# Reading an antibody interface with a DUF6916 protein

The target, a DUF6916 domain-containing protein from Azospirillaceae: MLDIVTRDMFFPHLDKKWVLEDGGGGYLELTLVKADPMHRTKIALVQRMPFLLIFRGPSDKIANEGTYNLSHPIVGTIEGVNVVPTMDLMDPDYPGARYYQVIFC

The starting antibody Fv: VH: DVQLQESGPSLVKPSQTLSLTCSVTGDSVSKNFWSWIRKFPGNRLEYMGYVFSPEITFYNPSLKSRISITRDTSKNQYYLDLNSVTTEDTATYYCANSALNYWGQGTLVTVSA VL: DIVLTQSPATLSVTPGNSVSLSCRASQSIEDLLHWYQQKSHESPRLLIKAVSTRMSGIPSRFSGSGSGTDFTLSINSVETEDFGMYFCQQYKSDNYTFGGGTKLEIK

Computed backbone of the complex, before any changes:
């Protein structure tokens, strides 16, 4: 599943809500704010261009680094996604927001 | 392999609540978004809404005051409740997964006195 | 709401000929459009996602094109199993909408 996931699955859904789900009934609503190709990687033959996702989460709920299921109502659910807390983007419209990155190589 | 199956009454009287169940096999109701769609006589399709959790739902604005979509993760089922029905609610009702690529077989509900 | 207008409402074709079905959106929906087939007494079947990506098991005679507001489903060399209803659907907004459908029938 993860090896067939592409950036184009996410890019049309920038600024849309996604759900991060921990497999035990816990979940966190996130907003997709970046879906960027990873320019430094050169892959001659294989499957997919690497890409980076950045999600913005609420200030009052935290997802620790770990493996989660990532869901969208039209894209569906992508299981086993490694999610890592990352730097605040310092958006003045979202003070105190928490950010998470997902890299697909 | 995901399978969805609608169940519920085929006949409902005006002003009553239409209540349908979707039973899901091959996937967990707790891990996805789940949808209801209906098809009117004359082949018009209407997206009714989705549920992920009690806090994360969407309802078509045309139905907002009358519709509720809920789930029961222990039974692996989700539900449609449509209040105060009229003959205009006569349709075939479908449940479907997110991505709308797995659909139930559909159930015809007639609203008639 | 984003209105999808499909034309023609009915399309009669002799098997072996090719056809094009139109879907027009009331505002730009970028590439956020799906095509469905529904045969008599069956549930809708997702044929093509995101304008042009055929679903697994869909014959190569089906293809989709377009962007923005004007979209086309093409069927090259129509076969008898292709007759039925065809719907477009947008997902630009969370209030997904469907077109009114095109009935493909034998001439």
């Amino acid at each position: 599943m993860l090896d067939i996931v592409t950036r184009d699955m996410f890019f049309p859904h920038l600024d849309k809500k996604w759900v991060l789900e921990d497999g035990g009934g816990g979940y966190l609503e996130l907003t997709l704010v970046k879906a960027d190709p990873m320019h430094r990687t050169k892959i001659a033959l294989v499957q997919r261009m690497p890409f980076l996702l950045i999600f913005r989460g609420p200030s009052d709920k935290i997802a620790n680094e770990g493996t989660y299921n990532l869901s969208h109502p039209i894209v569906g659910t992508i299981e086993g996604v490694n999610v890592v807390p990352t730097m605040d983007l310092m958006d003045p419209d979202y003070p105190g927001a928490r950010y998470y990155q997902v890299i697909f190589c | 392999d995901v399978q969805l199956q609608e169940s519920g009454p085929s006949l409902v009287k005006p002003s009553q609540t239409l209540s349908l169940t979707c039973s899901v096999t091959g996937d967990s109701v707790s891990k996805n978004f789940w949808s209801w769609i209906r098809k009117f006589p004359g082949n018009r399709l209407e997206y009714m809404g989705y549920v992920f959790s009690p806090e994360i739902t969407f309802y078509n604005p045309s139905l907002k005051s009358r519709i509720s979509i809920t789930r029961d993760t222990s039974k692996n089922q989700y539900y449609l409740d449509l209040n105060s029905v009229t003959t205009e609610d006569t349709a075939t009702y479908y449940c479907a997964n997110s991505a709308l690529n797995y659909w139930g077989q559909g159930t015809l509900v007639t609203v008639s006195a | 709401d984003i209105v999808l207008t499909q034309s023609p409402a009915t399309l009669s074709v002799t098997p072996g000929n090719s056809v094009s079905l139109s879907c027009r959106a009331s505002q730009s929906i970028e590439d956020l459009l799906h095509w469905y087939q529904q045969k008599s007494h069956e549930s809708p079947r997702l044929l093509i996602k995101a304008v042009s990506t055929r679903m697994s098991g869909i014959p190569s005679r089906f293809s989709g094109s377009g962007s923005g507001t004007d979209f086309t489903l093409s069927i090259n060399s129509v076969e008898t199993e292709d007759f039925g209803m065809y719907f477009c659907q947008q997902y630009k907004s969370d209030n997904y909408t469907f077109g009114g459908g095109t009935k493909l029938e034998i001439k």

The site combines a strand surface bearing target V19, E21 and Y27 with the loop from target H72 to G76. Initially, VH F33 and F52 lie against the strands, while CDR-H3 and CDR-L3 meet target I74. Numbering is sequential along each chain, and residues without a VH or VL label are the target's.

All structures and binding outcomes here come from computation, not measurement. Each trial is compared with the template, the best design so far.

## 1. VH N32S

Problem: What does shortening this polar CDR-H1 side chain do?

Solution: Predicted affinity increases, and the variant becomes the template. Serine hydrogen-bonds to target T77, as asparagine did, while VH D27 comes near the like-charged target E79. These contacts do not explain the gain.

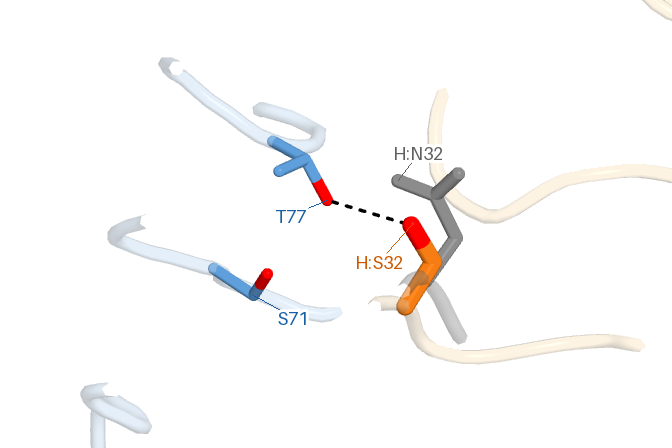
VH N32S beside target S71 and T77, with the old side chain gray, the new one orange and target residues blue. Dashes in these pictures mark polar contacts in a single prediction; some don't hold up in repeat predictions, and the text doesn't count them.

## 2. VL Y91W

Problem: How does a larger aromatic ring fare in CDR-L3?

Solution: Predicted affinity decreases. Tyrosine rests on target H13 and I74; tryptophan also reaches H72 and V75. CDR-H3 gains hydrogen bonds to the target backbone, but VH S98 leaves P73 and VH K31 loses its backbone bond to S71. The bigger ring may displace its neighbours.

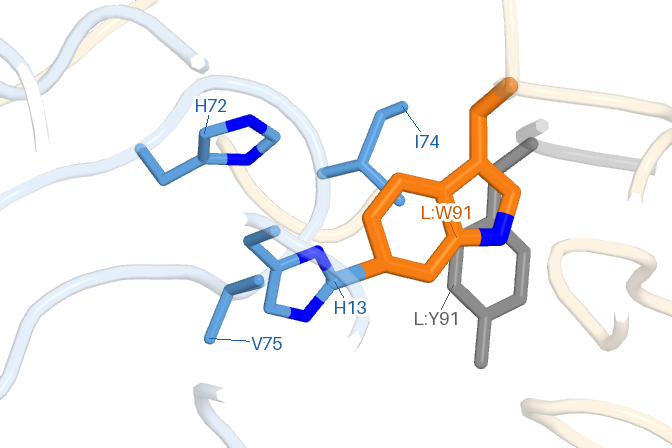
VL Y91W with target H13, H72, I74 and V75.

## 3. VH S98R

Problem: What follows from putting arginine in CDR-H3?

Solution: Predicted affinity decreases sharply. Serine sits against target P73, whereas the arginine variant cannot be placed reliably. There is probably too little room for a long, charged side chain.

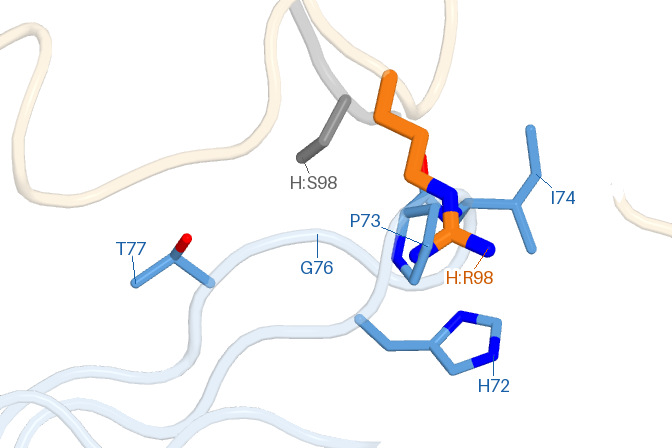
VH S98R, overlaid on the template's pose, near target H72, P73, I74, G76 and T77.

## 4. VH S53A and VL E30D/L32V

Problem: What happens when CDR-H2 and CDR-L1 side chains are trimmed together?

Solution: The trio increases predicted affinity and is carried forward. VH A53 gives up serine's hydrogen bond to target Y27 but still touches it. VL V32 keeps leucine's contact with P12, which VL D30 no longer grazes.

Nearby, VH E55 settles against Y27, VH I56 reaches K17, and the VH T57 backbone hydrogen-bonds to K17. CDR-H2 may fit more closely, though no single substitution can be credited.

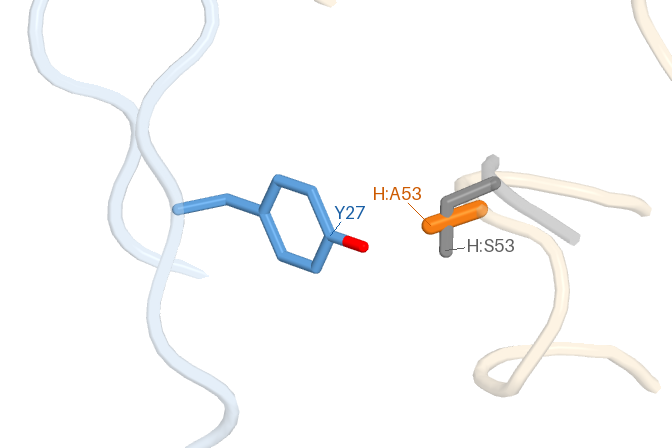
VH S53A against target Y27.

## 5. VH A53S and VL K92Q/Y96L

Problem: How does restoring the CDR-H2 serine combine with these CDR-L3 substitutions?

Solution: Here predicted affinity decreases. VH S53 regains its hydrogen bond to target Y27, but the VH E55 packing and VH T57 bond disappear. VL Q92, like lysine, only skims K16, and VL L96 still meets I74, with a smaller side chain. The restored bond does not rescue the combination.

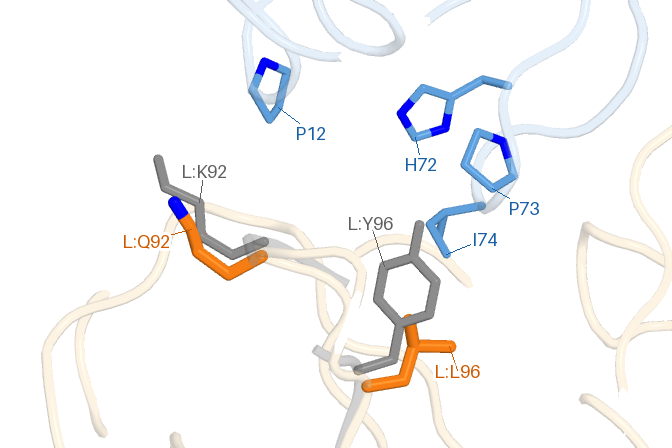
VL Y96L and K92Q with target P12, H72, P73 and I74.

## 6. VH S30E/A99G and VL Y91S

Problem: What comes of an acid in CDR-H1 and smaller residues in both CDR3 loops?

Solution: The result is a decrease in predicted affinity. VH E30 touches target G25, where serine only brushed E21. Glycine shifts the VH 99 backbone hydrogen bond from I74 to P73, and VL S91 keeps I74 but loses H13. Lost aromatic packing or added flexibility could be responsible.

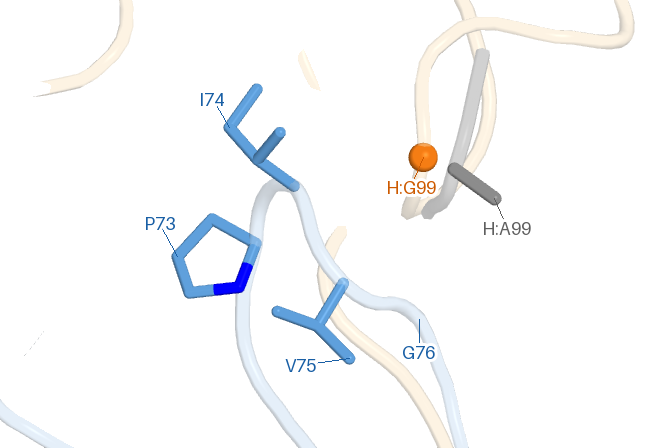
VH A99G beside target P73, I74, V75 and G76.

## 7. VH A99F

Problem: What does phenylalanine do at this CDR-H3 position?

Solution: A large decrease in predicted affinity follows. The ring reaches target V75, but alanine's backbone hydrogen bond to I74 is lost, as is the VH L100 contact with I74. Its bulk probably pushes the loops apart.

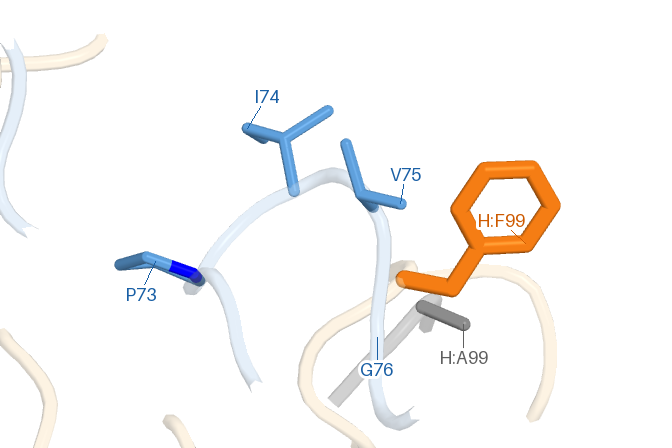
VH A99F with target P73, I74, V75 and G76.

## 8. VH F33W/F52R and VL Y91T

Problem: What if aromatics in CDR-H1, CDR-H2 and CDR-L3 change together?

Solution: Predicted affinity decreases steeply, and no dependable pose emerges. In the template, VH F33 bridges target V19 and S71–P73, VH F52 covers V19, E21 and Y27, and VL Y91 meets H13 and I74. Changing their size and polarity plausibly disrupts the core, though the blame cannot be divided.

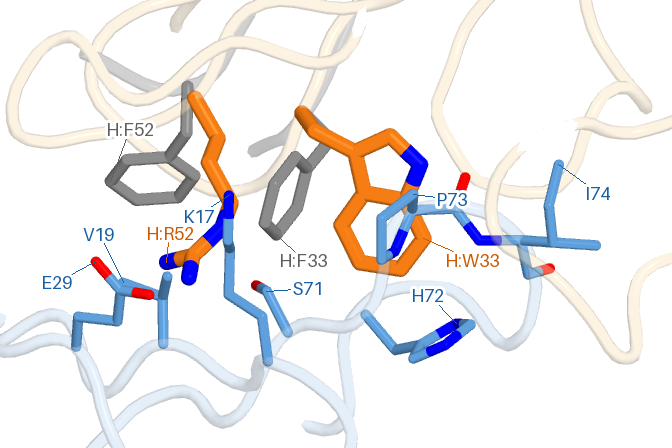
VH F33W and F52R, superimposed on the template's pose, with target K17, V19, E29 and S71–I74.

## 9. VH I56V

Problem: Does one carbon matter in CDR-H2?

Solution: Removing it decreases predicted affinity. Isoleucine spans target K17, V19 and Y27; valine retains only K17. The VH E55 packing and VH T57 bond also go, suggesting that isoleucine's reach helps seat the whole loop.

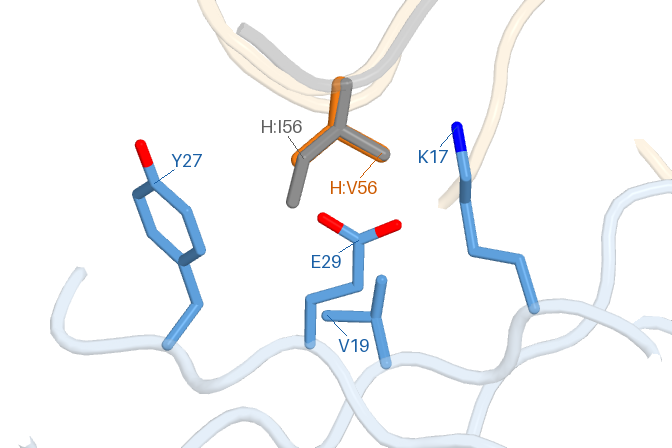
VH I56V near target K17, V19, Y27 and E29.

## 10. VH K31L/F33L/Y50N

Problem: How do these substitutions in CDR-H1 and CDR-H2 fare?

Solution: They greatly decrease predicted affinity, leaving the pose uncertain. VH K31 had only glancing contacts, but VH F33 and Y50 both lay against target P73. Aromatic faces pack well on proline, so removing both rings is a plausible cause.

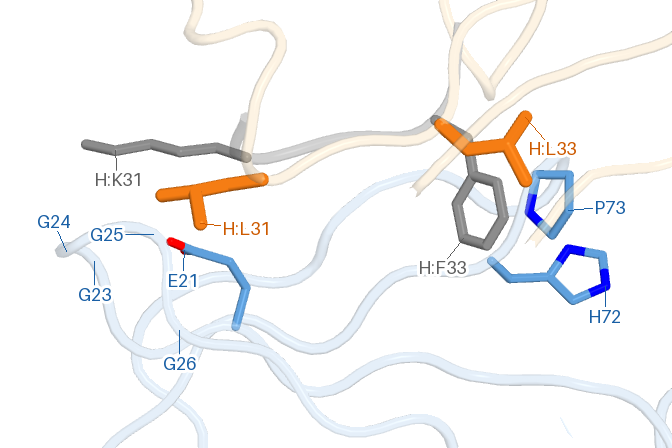
VH K31L and F33L, placed on the template's pose, with target E21, G23–G26, H72 and P73.

## 11. VH S32N/A99P and VL M55L

Problem: What does a CDR-H3 proline do alongside substitutions in CDR-H1 and CDR-L2?

Solution: Predicted affinity increases, making this the new template. Proline, which has no backbone NH, trades alanine's hydrogen bond to target I74 for packing on G76. VH S98 now bonds to the G76 backbone, VH K31 bonds to the G23 backbone, and VL Y91 reaches V75.

The restored VH N32 only brushes T77, CDR-H2 lets go of K17, and VL 55 has no lasting target contact either way. Proline may hold CDR-H3 in a suitable shape, but its effect is not isolated.

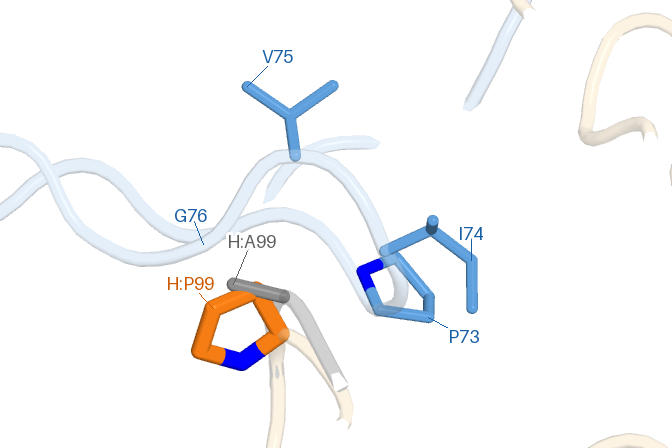
VH A99P alongside target P73, I74, V75 and G76.

## 12. VH K31H/S98F and VL Y96R

Problem: What is the effect of new rings in CDR-H1 and CDR-H3, plus arginine in CDR-L3?

Solution: Predicted affinity decreases heavily, and the complex cannot be modelled with confidence. The VH S98 hydrogen bonds to the backbone of target H72, P73 and G76 suit a small polar residue, unlike phenylalanine. VL Y96 had covered P73 and I74, a poor setting for charge, and VH K31 had met E21 and G23. Any of these changes could contribute.

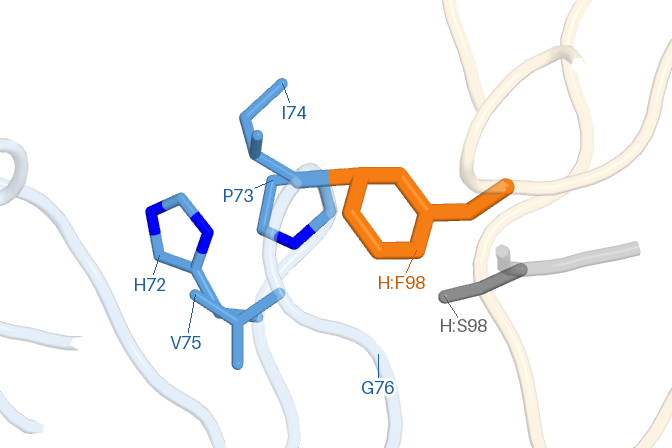
VH S98F with target H72, P73, I74, V75 and G76.

## 13. VL Q89D

Problem: What does an acid at the base of CDR-L3 change?

Solution: Predicted affinity is essentially unchanged, so the template stays. Aspartate loses glutamine's faint contact with target I74, while VH K31 exchanges its E21 and G23 contacts for backbone bonds to S71 and T77. VL 89 appears peripheral to the interface.

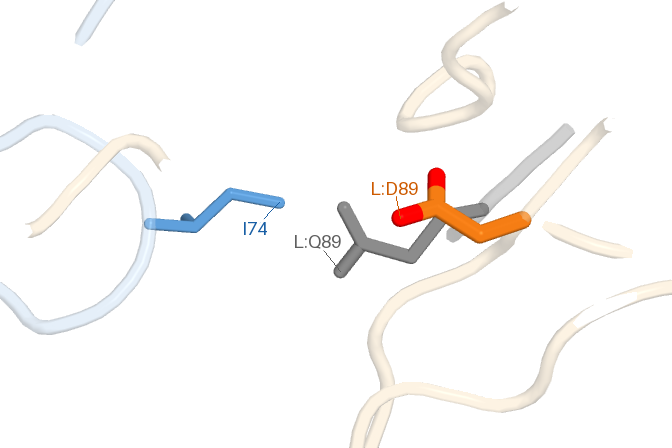
VL Q89D near target I74.

## 14. VH K31H/P54L and VL Y96Q

Problem: How does the CDR-H1 histidine fare with different partners in CDR-H2 and CDR-L3?

Solution: The decrease in predicted affinity is large, with no trustworthy pose. VH P54 hardly touched target Y27 but may shape its loop. The VH lysine beside E21 and the VL ring over P73 and I74 are also gone, so the cause remains unresolved.

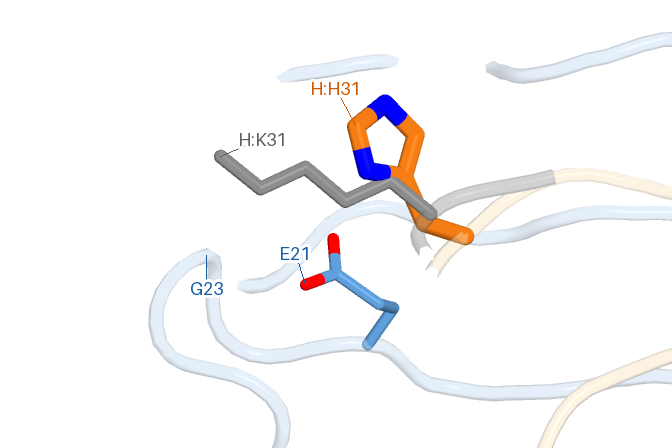
VH K31H, laid onto the template's pose, beside target E21 and G23.

## 15. VH P99W

Problem: What happens when tryptophan replaces the CDR-H3 proline?

Solution: Predicted affinity decreases markedly. Where proline touched target G76, tryptophan lies against I74 and V75 and hydrogen-bonds to their backbone. VH K31 shifts toward S71 and T77, and VH I56 loses E29. As with phenylalanine, bulk here probably unsettles the fit despite the new contacts.

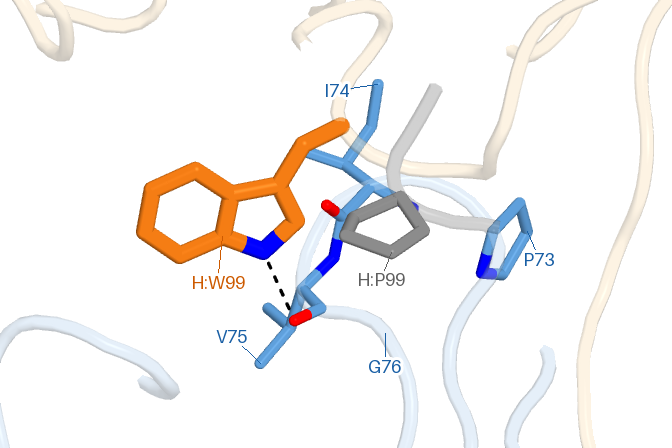
VH P99W next to target P73, I74, V75 and G76.

## 16. VH F33I/F52Y and VL V32E

Problem: What results from altering both phenylalanines and adding a CDR-L1 acid?

Solution: Together they cause a steep decrease in predicted affinity. The antibody adopts a different pose: VH I33 and Y52 abandon target V19 for F11 and P12, with the tyrosine hydrogen-bonding to R7 and D8. VL E32 leaves P12 and H13 for K17. The original site apparently cannot accommodate this combination.

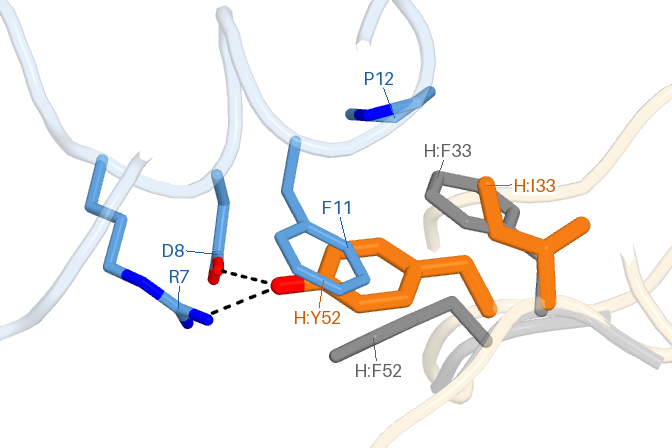
VH F52Y and F33I with target R7, D8, F11 and P12, the old binder laid onto the new pose.

## What the predictions favor

The best design comes from trial 11 and carries VH S53A/A99P and VL E30D/L32V/M55L. Its predicted affinity is far above that of the start, and its interface is confidently modelled.

Final sequence: VH: DVQLQESGPSLVKPSQTLSLTCSVTGDSVSKNFWSWIRKFPGNRLEYMGYVFAPEITFYNPSLKSRISITRDTSKNQYYLDLNSVTTEDTATYYCANSPLNYWGQGTLVTVSA VL: DIVLTQSPATLSVTPGNSVSLSCRASQSIDDVLHWYQQKSHESPRLLIKAVSTRLSGIPSRFSGSGSGTDFTLSINSVETEDFGMYFCQQYKSDNYTFGGGTKLEIK

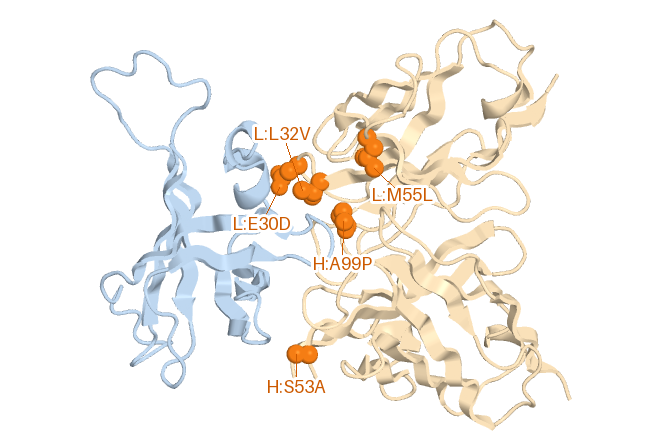
The whole final complex, target pale blue and binder pale orange, with side chains that differ from the start as orange spheres.

The predictions favor aromatic cover around target P73 and I74, from VH F33 and Y50 and VL Y91 and Y96, backed by VH L100. The V19 and Y27 surface suits VH F52, a small VH A53 and the full reach of VH I56. At the rim, VH K31 meets E21 and G23, VH E55 hydrogen-bonds to Y27, VL V32 touches P12 and H13, and VL D94 forms a salt bridge with K16.

Against the target loop, the predictions favor compact residues: serine at VH 98, to bond with the backbone, and proline or alanine at VH 99. They argue against bulk at either position, enlarging VL Y91, shortening VH I56, or replacing several core aromatics at once.